Designing a minibinder for an IS110 family transposase

The target is an IS110 family transposase from Allobaculum.

Target sequence: MTIQIQKSVCAGLDVHKNNVYACVCCSVKDPKTNVDVLKLKSKKFRSNHTDLSEMCDWILEMTKKILKSQPHDPIDVYMESTGKYSTPVYNVCEEKKLIPHIVNPKHVRMITGQKTDQKDAAWIAELGINGLLRESYIPERRI

Starting minibinder: FLEEAERERERIERELRTASEEEFLDVRIRAMRLLHDLRNEIPDEDEAQRLRVQGAAGLSREGFIRFFAELFRAIVAALRQ

Predicted starting complex, target first:
Amino acid sequence: MTIQIQKSVCAGLDVHKNNVYACVCCSVKDPKTNVDVLKLKSKKFRSNHTDLSEMCDWILEMTKKILKSQPHDPIDVYMESTGKYSTPVYNVCEEKKLIPHIVNPKHVRMITGQKTDQKDAAWIAELGINGLLRESYIPERRI
Amino acid sequence: FLEEAERERERIERELRTASEEEFLDVRIRAMRLLHDLRNEIPDEDEAQRLRVQGAAGLSREGFIRFFAELFRAIVAALRQ
């Protein structure tokens, strides 16, 4: 991912063996303050193909619900590599015309202790909408 | 907790001013992580939500430092209530 001026939407995914935690993050202007405020929605999905397809549809529907008529670019979806578990998620995102990115886990992980899976997806999305994620140069495709 | 956060803010701000271009992304991520962790401690969810602002993308070095300092102060003020 290159330097971004400003995004109105992206999603963060925390991918595990049996589950994916998704967070869609939209930037909307607060009418009182005129400041761009982030609206986040999160949901848990199972890792089978049907539920991953529903996840992508959910990202698209939540984006439409939050942004309404505001135009937006194709939705960038950020996930860290979890070995073989992220590959099917990446592929379903492409099938659904989302723009998946595998990001460097060093930049996602911090010095803090254990985190909840929902908060990890929100963290990834927050970094993504602020243009602070770099795509890993080697996607972790295998097996 | 807040004393450690203030010390980390000071460290991060110094590094933001001096970081090479290679280091600058990492230091910005550390800054955003500190804000994230502190915001998660705000008990009032509506107040925490209002402190989730977009503003880091496309900022100059000085713009990001100002953004970080201002948002840090707002979050700490919310925590002290």
């Amino acid at each position: 991912m290159t330097i971004q001026i400003q995004k109105s939407v992206c999603a963060g995914l925390d991918v595990h063996k049996n589950n994916v935690y998704a967070c869609v993050c939209c930037s909307v202007k607060d009418p009182k303050t005129n400041v761009d405020v982030l609206k986040l929605k999160s949901k848990k999905f199972r890792s089978n193909h049907t539920d991953l397809s529903e996840m992508c549809d959910w990202i698209l529907e939540m984006t439409k619900k939050i942004l309404k008529s505001q135009p937006h670019d194709p939705i960038d979806v950020y996930m860290e590599s979890t070995g073989k578990y992220s590959t099917p998620v990446y592929n379903v995102c492409e099938e659904k015309k989302l723009i998946p990115h595998i990001v460097n886990p060093k930049h996602v992980r911090m010095i803090t202790g254990q985190k909840t899976d929902q908060k990890d997806a929100a963290w990834i999305a927050e970094l993504g909408i602020n243009g602070l994620l770099r795509e890993s140069y080697i996607p972790e495709r295998r097996i | 907790f807040l004393e450690e956060a203030e010390r980390e803010r000071e460290r991060i701000e110094r590094e933001l001013r001096t970081a090479s271009e290679e280091e600058f992304l990492d230091v910005r991520i550390r800054a955003m992580r500190l804000l994230h962790d502190l915001r998660n401690e705000i008990p009032d969810e509506d107040e925490a939500q209002r402190l989730r602002v977009q503003g880091a993308a496309g900022l100059s070095r000085e713009g990001f430092i100002r953004f970080f300092a201002e948002l840090f102060r707002a979050i700490v003020a919310a925590l002290r209530q």

None of these binders was made or tested in a lab, so every structure and outcome here is a prediction.

1. Would swapping the starting design for the Ala56→Leu variant improve our binder? No, the prediction is a setback. Ala56, in a binder loop, rests against the target's Asn130 and hydrogen-bonds to it through the backbone. With leucine, no reliable binding pose emerges, perhaps because its branched side chain fits this spot awkwardly.

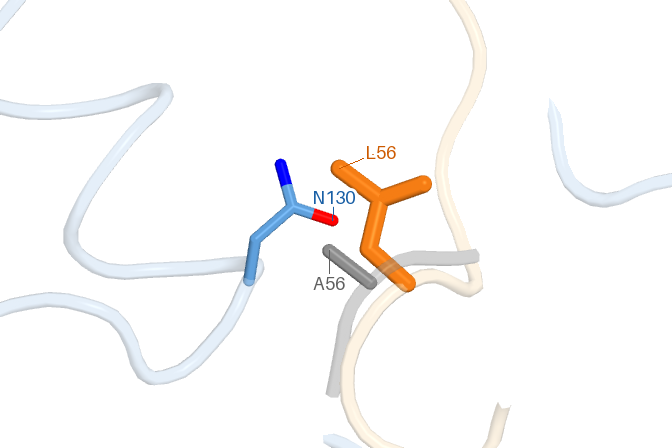
Ala56→Leu beside target Asn130, with the old side chain in gray, the new one in orange and the target in blue. Only one of the repeated predictions is pictured each time, with dashes for its possible hydrogen bonds; the description keeps to bonds found in a majority of the models.

2. Quick check on Leu25→Glu, Arg30→Phe and Met32→Tyr together: gain, loss, or wash? A predicted loss. All sit in the binder's second helix, where Leu25 touches target His107, Leu132 and Arg134, Arg30 meets target Met110, and Met32 meets target Leu132. The variant cannot be placed with confidence. Putting a charge against greasy Leu132 may be costly, but no single replacement can be blamed.

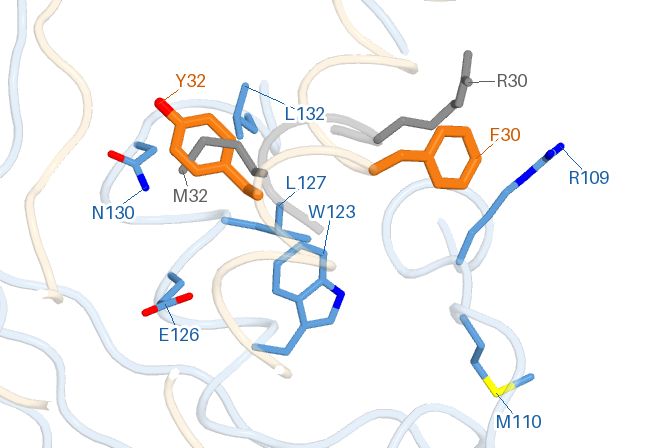
Met32→Tyr and Arg30→Phe, with target residues including Met110, Trp123 and Leu132.

3. Does the Val53→Tyr variant bind less or more avidly than the running best? Less avidly, by prediction. The binder's loop residue Val53 makes a compact hydrophobic contact with target Val35. Tyrosine leaves the pose uncertain, suggesting that a large aromatic ring is hard to accommodate here.

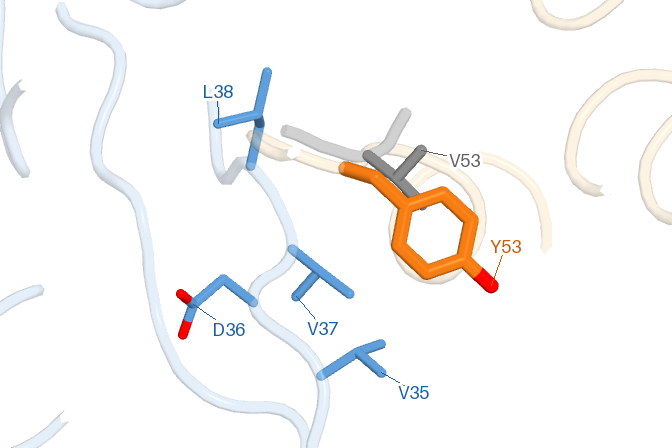
Val53→Tyr near target Val35, Asp36, Val37 and Leu38.

4. Would the Arg52→Ala variant improve on the running best? No, it is a large predicted setback. In the binder's loop, Arg52 forms a salt bridge with target Glu126, lies against target Leu38 and pairs with its backbone. Alanine gives no convincing complex. It can still make backbone hydrogen bonds, so the likelier problem is a side chain too short to cover this surface.

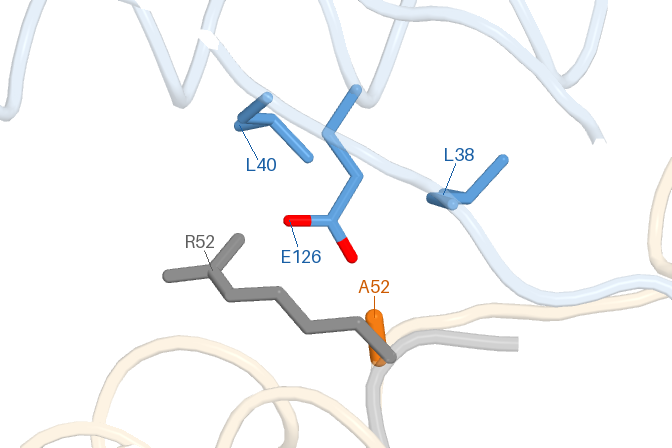
Arg52→Ala laid onto the earlier design's pose, with target Leu38, Leu40 and Glu126.

5. Is Gln54→Glu a gain, a loss, or a wash? A computed loss. From the same loop, Gln54 hydrogen-bonds to the target's Gln6 and Ser27 and to its backbone at Lys7, Asp36 and Ile129. The variant has no dependable pose. Glutamate is similar in shape, but its charged side chain cannot donate hydrogen bonds, which probably disrupts this network.

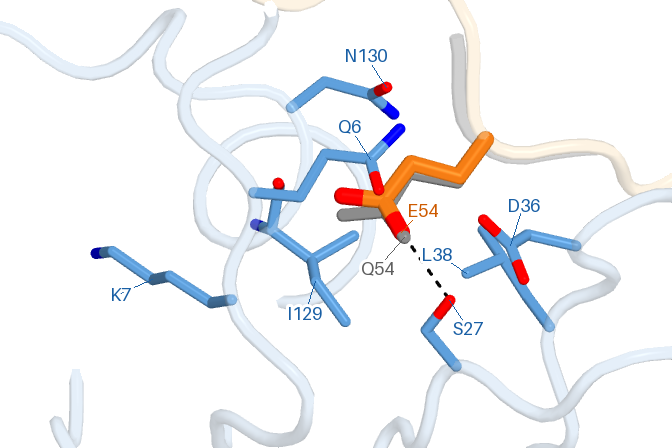
Gln54→Glu among target residues including Gln6, Lys7, Ser27, Asp36 and Ile129.

6. With Arg28→His, Arg30→Val and Arg33→Glu, should we expect less or more avid binding? Far less avid, the prediction says. These second-helix arginines lean on the target: Arg28 on Leu132, Arg30 on Met110, and Arg33 on Met110 and Trp123. Without them, the binder finds no clear placement. Shorter side chains and the shift in charge could both contribute.

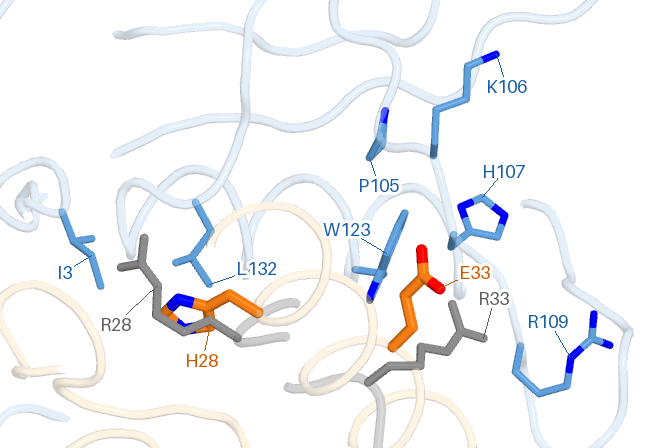
Arg33→Glu and Arg28→His, with target residues including Arg109, Trp123 and Leu132.

7. Would trading the running best for the Arg33→Lys variant help? No, it is predicted to be a lateral change, so arginine stays. Lysine reaches from the second helix to the same target residues, Met110 and Trp123. A long, positively charged side chain of either kind seems sufficient.

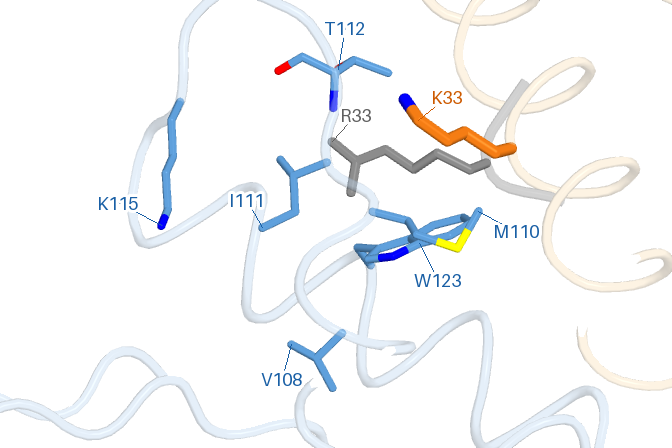
Arg33→Lys, with target residues including Met110 and Trp123.

8. Quick check on His36→Phe: gain, loss, or wash? A predicted gain, and the variant becomes the running best. His36, in the second helix, touches target Trp123. Phenylalanine keeps that contact and adds Lys119 and Ala122 on the target helix, and binder Ile29 now reaches Trp123 too. A less polar ring plausibly suits the tryptophan, the alanine and the lysine's hydrocarbon stem. The gain comes even though binder Arg52 loses its salt bridge to target Glu126, and binder Ala56 its hydrogen bond to target Asn130.

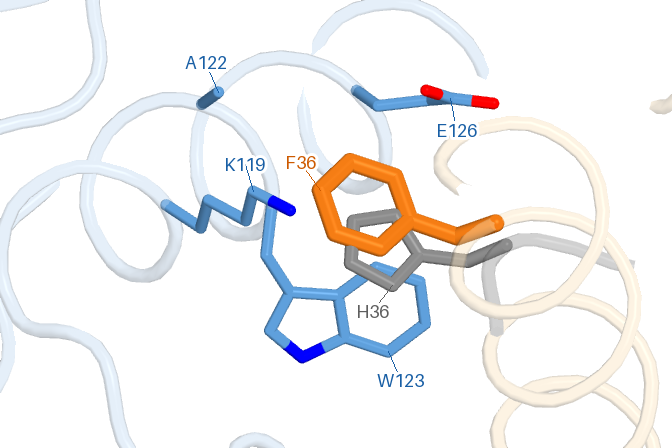
His36→Phe beside target Lys119, Ala122, Trp123 and Glu126.

9. Does a variant with Arg33→Lys, Arg39→Glu and Gly55→Ala bind less or more avidly than the running best? Far less avidly, as modelled, with no trustworthy pose. Lysine at the contact with target Met110 and Trp123 was tolerated earlier, so suspicion falls on the other replacements. Binder Arg39 forms a salt bridge with target Glu126, which glutamate would be expected to repel. In the loop, Gly55 only grazes target Gln6 and Asn130, but may allow a backbone shape that alanine resists.

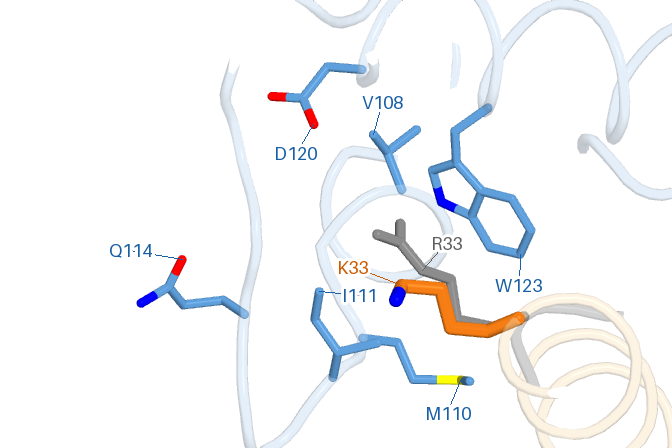
Arg33→Lys, with target residues including Met110, Asp120 and Trp123.

10. Would adopting Gln49→Leu improve our binder? No, it is a major computed setback. Gln49, in the binder's third helix, hydrogen-bonds to the backbone of Leu38 in a target strand. Leucine's side chain cannot make that bond, which may be why the complex is no longer well defined.

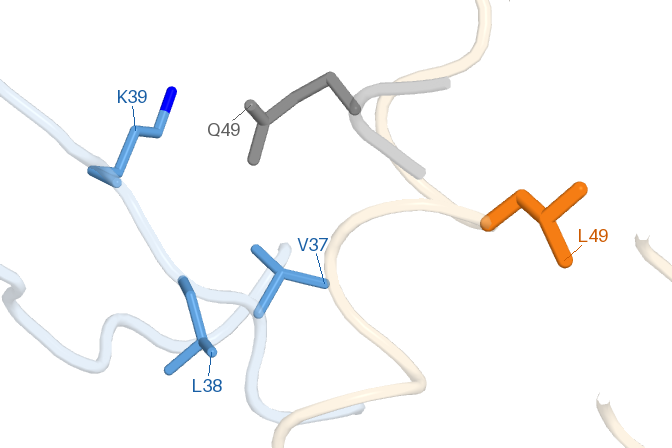
Gln49→Leu laid onto the earlier design's pose, with target Val37, Leu38 and Lys39.

11. And Val53→Pro: gain, loss, or wash? A modelled gain, and it is carried forward. Where valine touched target Val35, proline lies against target Glu126 and makes a backbone hydrogen bond to target Asn130. Binder Met32 picks up target Leu127 and Asn130, and binder Arg33 bonds to the backbone of target Arg109. Some contacts go, including the backbone pairing of binder Arg52 with target Leu38. Proline restricts the backbone and may hold the loop in a shape that fits better overall.

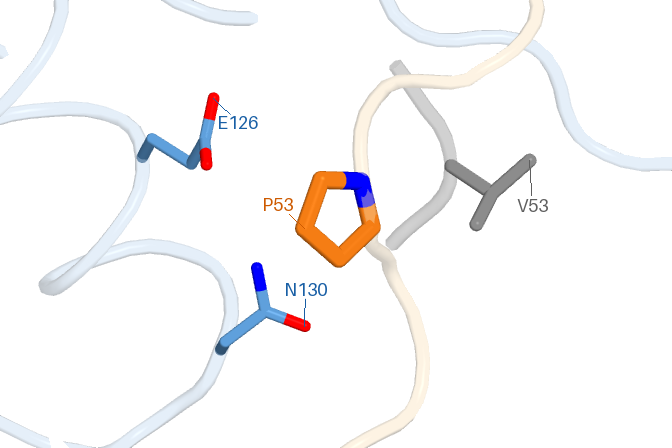
Val53→Pro, with the old binder laid onto the new pose beside target Glu126 and Asn130.

12. Is binding less or more avid with Leu25→Trp, Ile29→Asp and Phe36→Trp? Far less avid, by prediction. Along the second helix, Leu25 contacts target Leu132 and Arg134, Ile29 contacts target His107 and Trp123, and Phe36 contacts target Met110, Lys119 and Trp123. The variant yields no credible arrangement. Burying aspartate in this hydrophobic stripe could be responsible, as could crowding by either tryptophan.

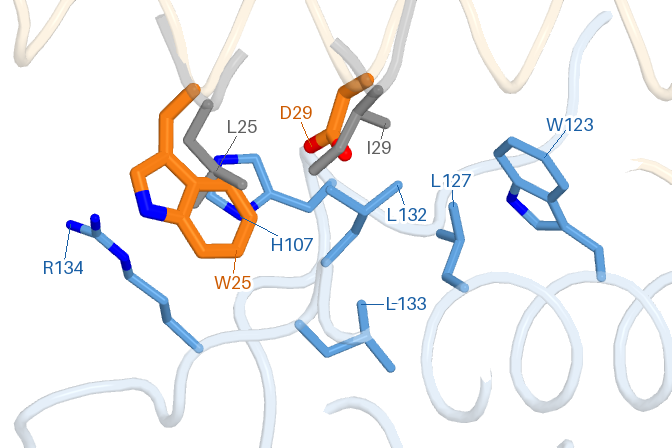
Leu25→Trp and Ile29→Asp laid onto the earlier design's pose, with target residues including His107, Trp123, Leu132 and Arg134.

13. Would a variant combining Phe1→Met, Arg52→Ile and Gly58→Gln improve on the running best? Yes, it is a predicted improvement, and all three are kept. Going in, binder Arg52 touches target Leu40 and has regained its salt bridge to target Glu126. Isoleucine gives up the charge pairing but nestles against the target's Leu38, Leu40 and Glu126, a sensible match for the leucines. Further along the loop, Gln58 settles against target Gln4, which glycine only brushed, and Ala57 gains contact with target Gly131. Position 1 makes no lasting contact either way. The loop replacements are the likelier contributors, though neither is tested alone.

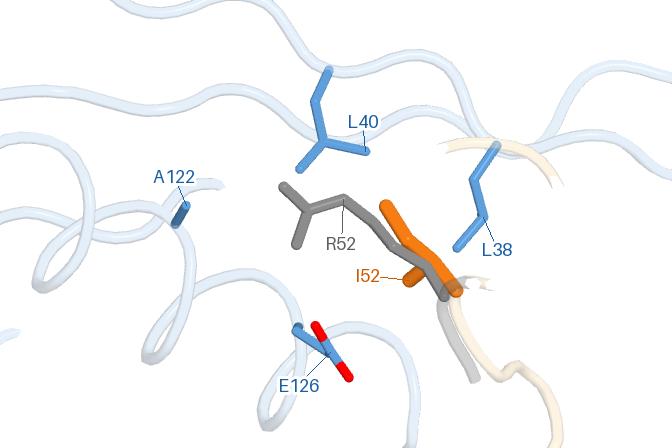
Arg52→Ile beside target Leu38, Leu40, Ala122 and Glu126.

14. Quick check on Arg73→Asp: gain, loss, or wash? A predicted wash, and it is not kept. Neither side chain at this position in the binder's fourth helix has a steady partner on the target, which probably explains why reversing the charge matters so little.

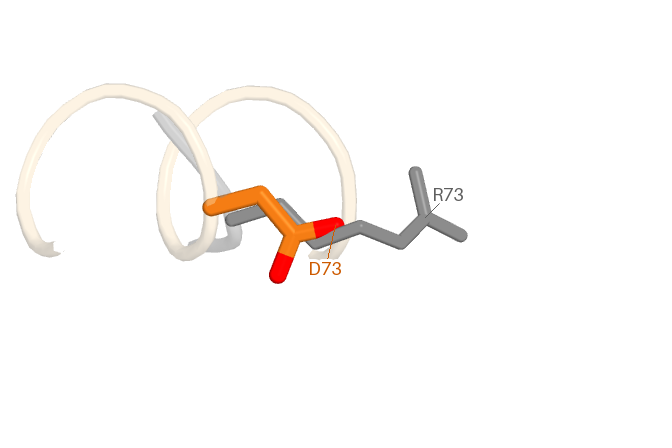
Arg73→Asp, with no target residue close enough to draw.

15. Does the Ala56→Met variant bind less or more avidly than the running best? About equally avidly, as computed, so alanine stays. Both residues touch target Asn130 and hydrogen-bond to it through the backbone. Binder Ile29 and Arg30 gain contact with target Met110, while target Glu126 trades binder Pro53 for Met32. Flexible methionine may fit where branched leucine struggled, although the surrounding loop has also changed since then.

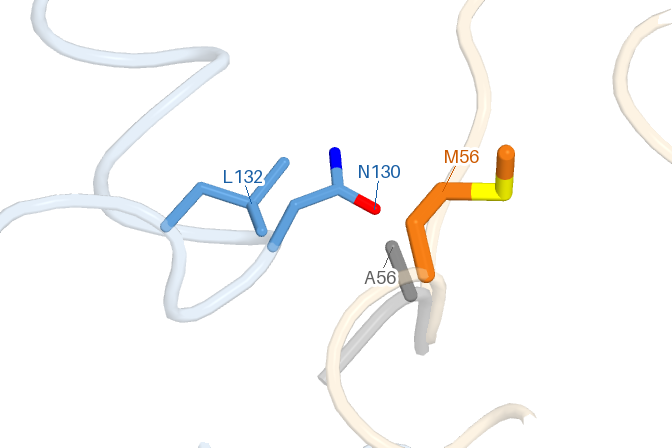
Ala56→Met beside target Asn130 and Leu132.

16. Would switching to the Ile42→Leu variant improve our binder? No, the prediction is a sideways move, and the running best stands. This exchanges similar hydrophobic side chains at a loop position that has no consistent target contact before or after.

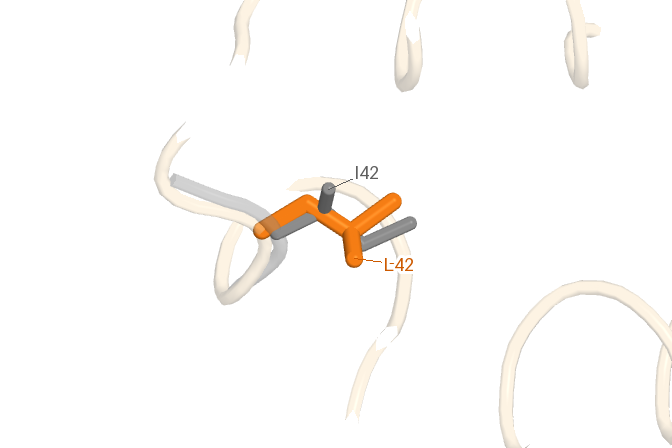
Ile42→Leu, with no target residue near enough to show.

17. Is Phe36→Leu a gain, a loss, or a wash? A large predicted loss, so phenylalanine stays. From the second helix, Phe36 lies against target Lys119 and Trp123, whereas leucine leaves the binding mode unresolved. Being hydrophobic is apparently not enough: this patch seems to prefer a flat aromatic ring.

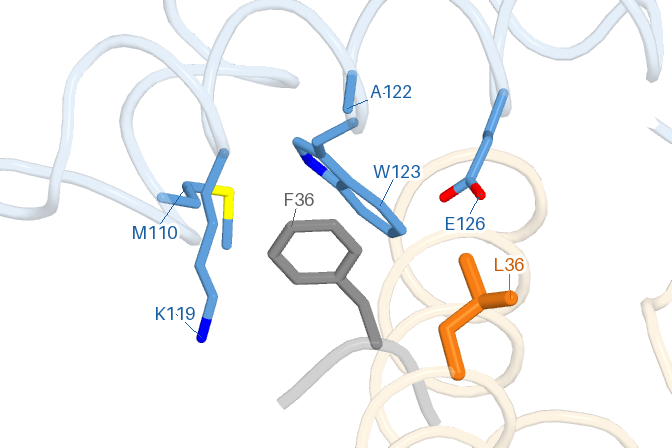
Phe36→Leu, with target residues including Lys119, Ala122 and Trp123.

The best design overall is variant 13, which carries Phe1→Met, His36→Phe, Arg52→Ile, Val53→Pro and Gly58→Gln. It is predicted to be far better than the start, and its interface is modelled with confidence.

Final sequence: MLEEAERERERIERELRTASEEEFLDVRIRAMRLLFDLRNEIPDEDEAQRLIPQGAAQLSREGFIRFFAELFRAIVAALRQ

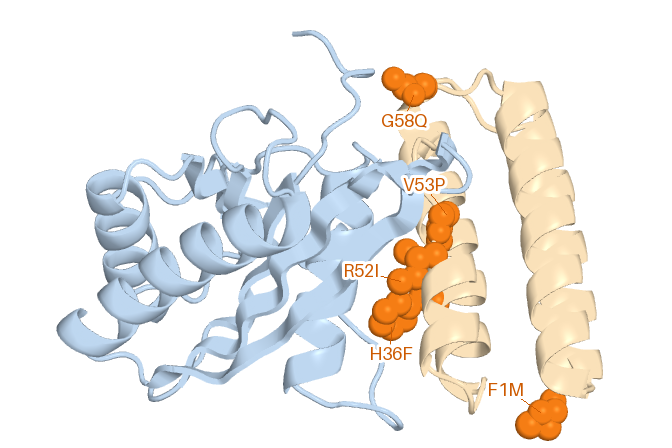
The whole final complex, with the target in pale blue, the binder in pale orange and side chains that differ from the start as orange spheres.

So what does this target want? The predictions favor a binder helix that lays hydrophobic Leu25, Ile29 and Met32 across the target's His107, Trp123, Leu127 and Leu132. At binder position 36 they prefer phenylalanine to histidine or leucine, while position 33 accepts arginine or lysine. The best design also keeps binder Arg39 paired with target Glu126.

In the binder's loop, the predictions favor a substantial side chain at 52 against target Leu38 and Leu40, proline at 53, and hydrogen-bonding glutamine at 54, with the backbone bonding to target Asn130. Position 56 takes alanine or methionine. Just before the loop, glutamine is preferred at 49, although in the final complex it rests on target Lys39 instead of making its earlier hydrogen bond.

The binder replacements to avoid, going by the predictions, are leucine at 36, 49 or 56, alanine at 52, tyrosine at 53 and glutamate at 54. New acidic residues on the helix's contact face also look unfavorable, though they were only ever tried alongside other replacements.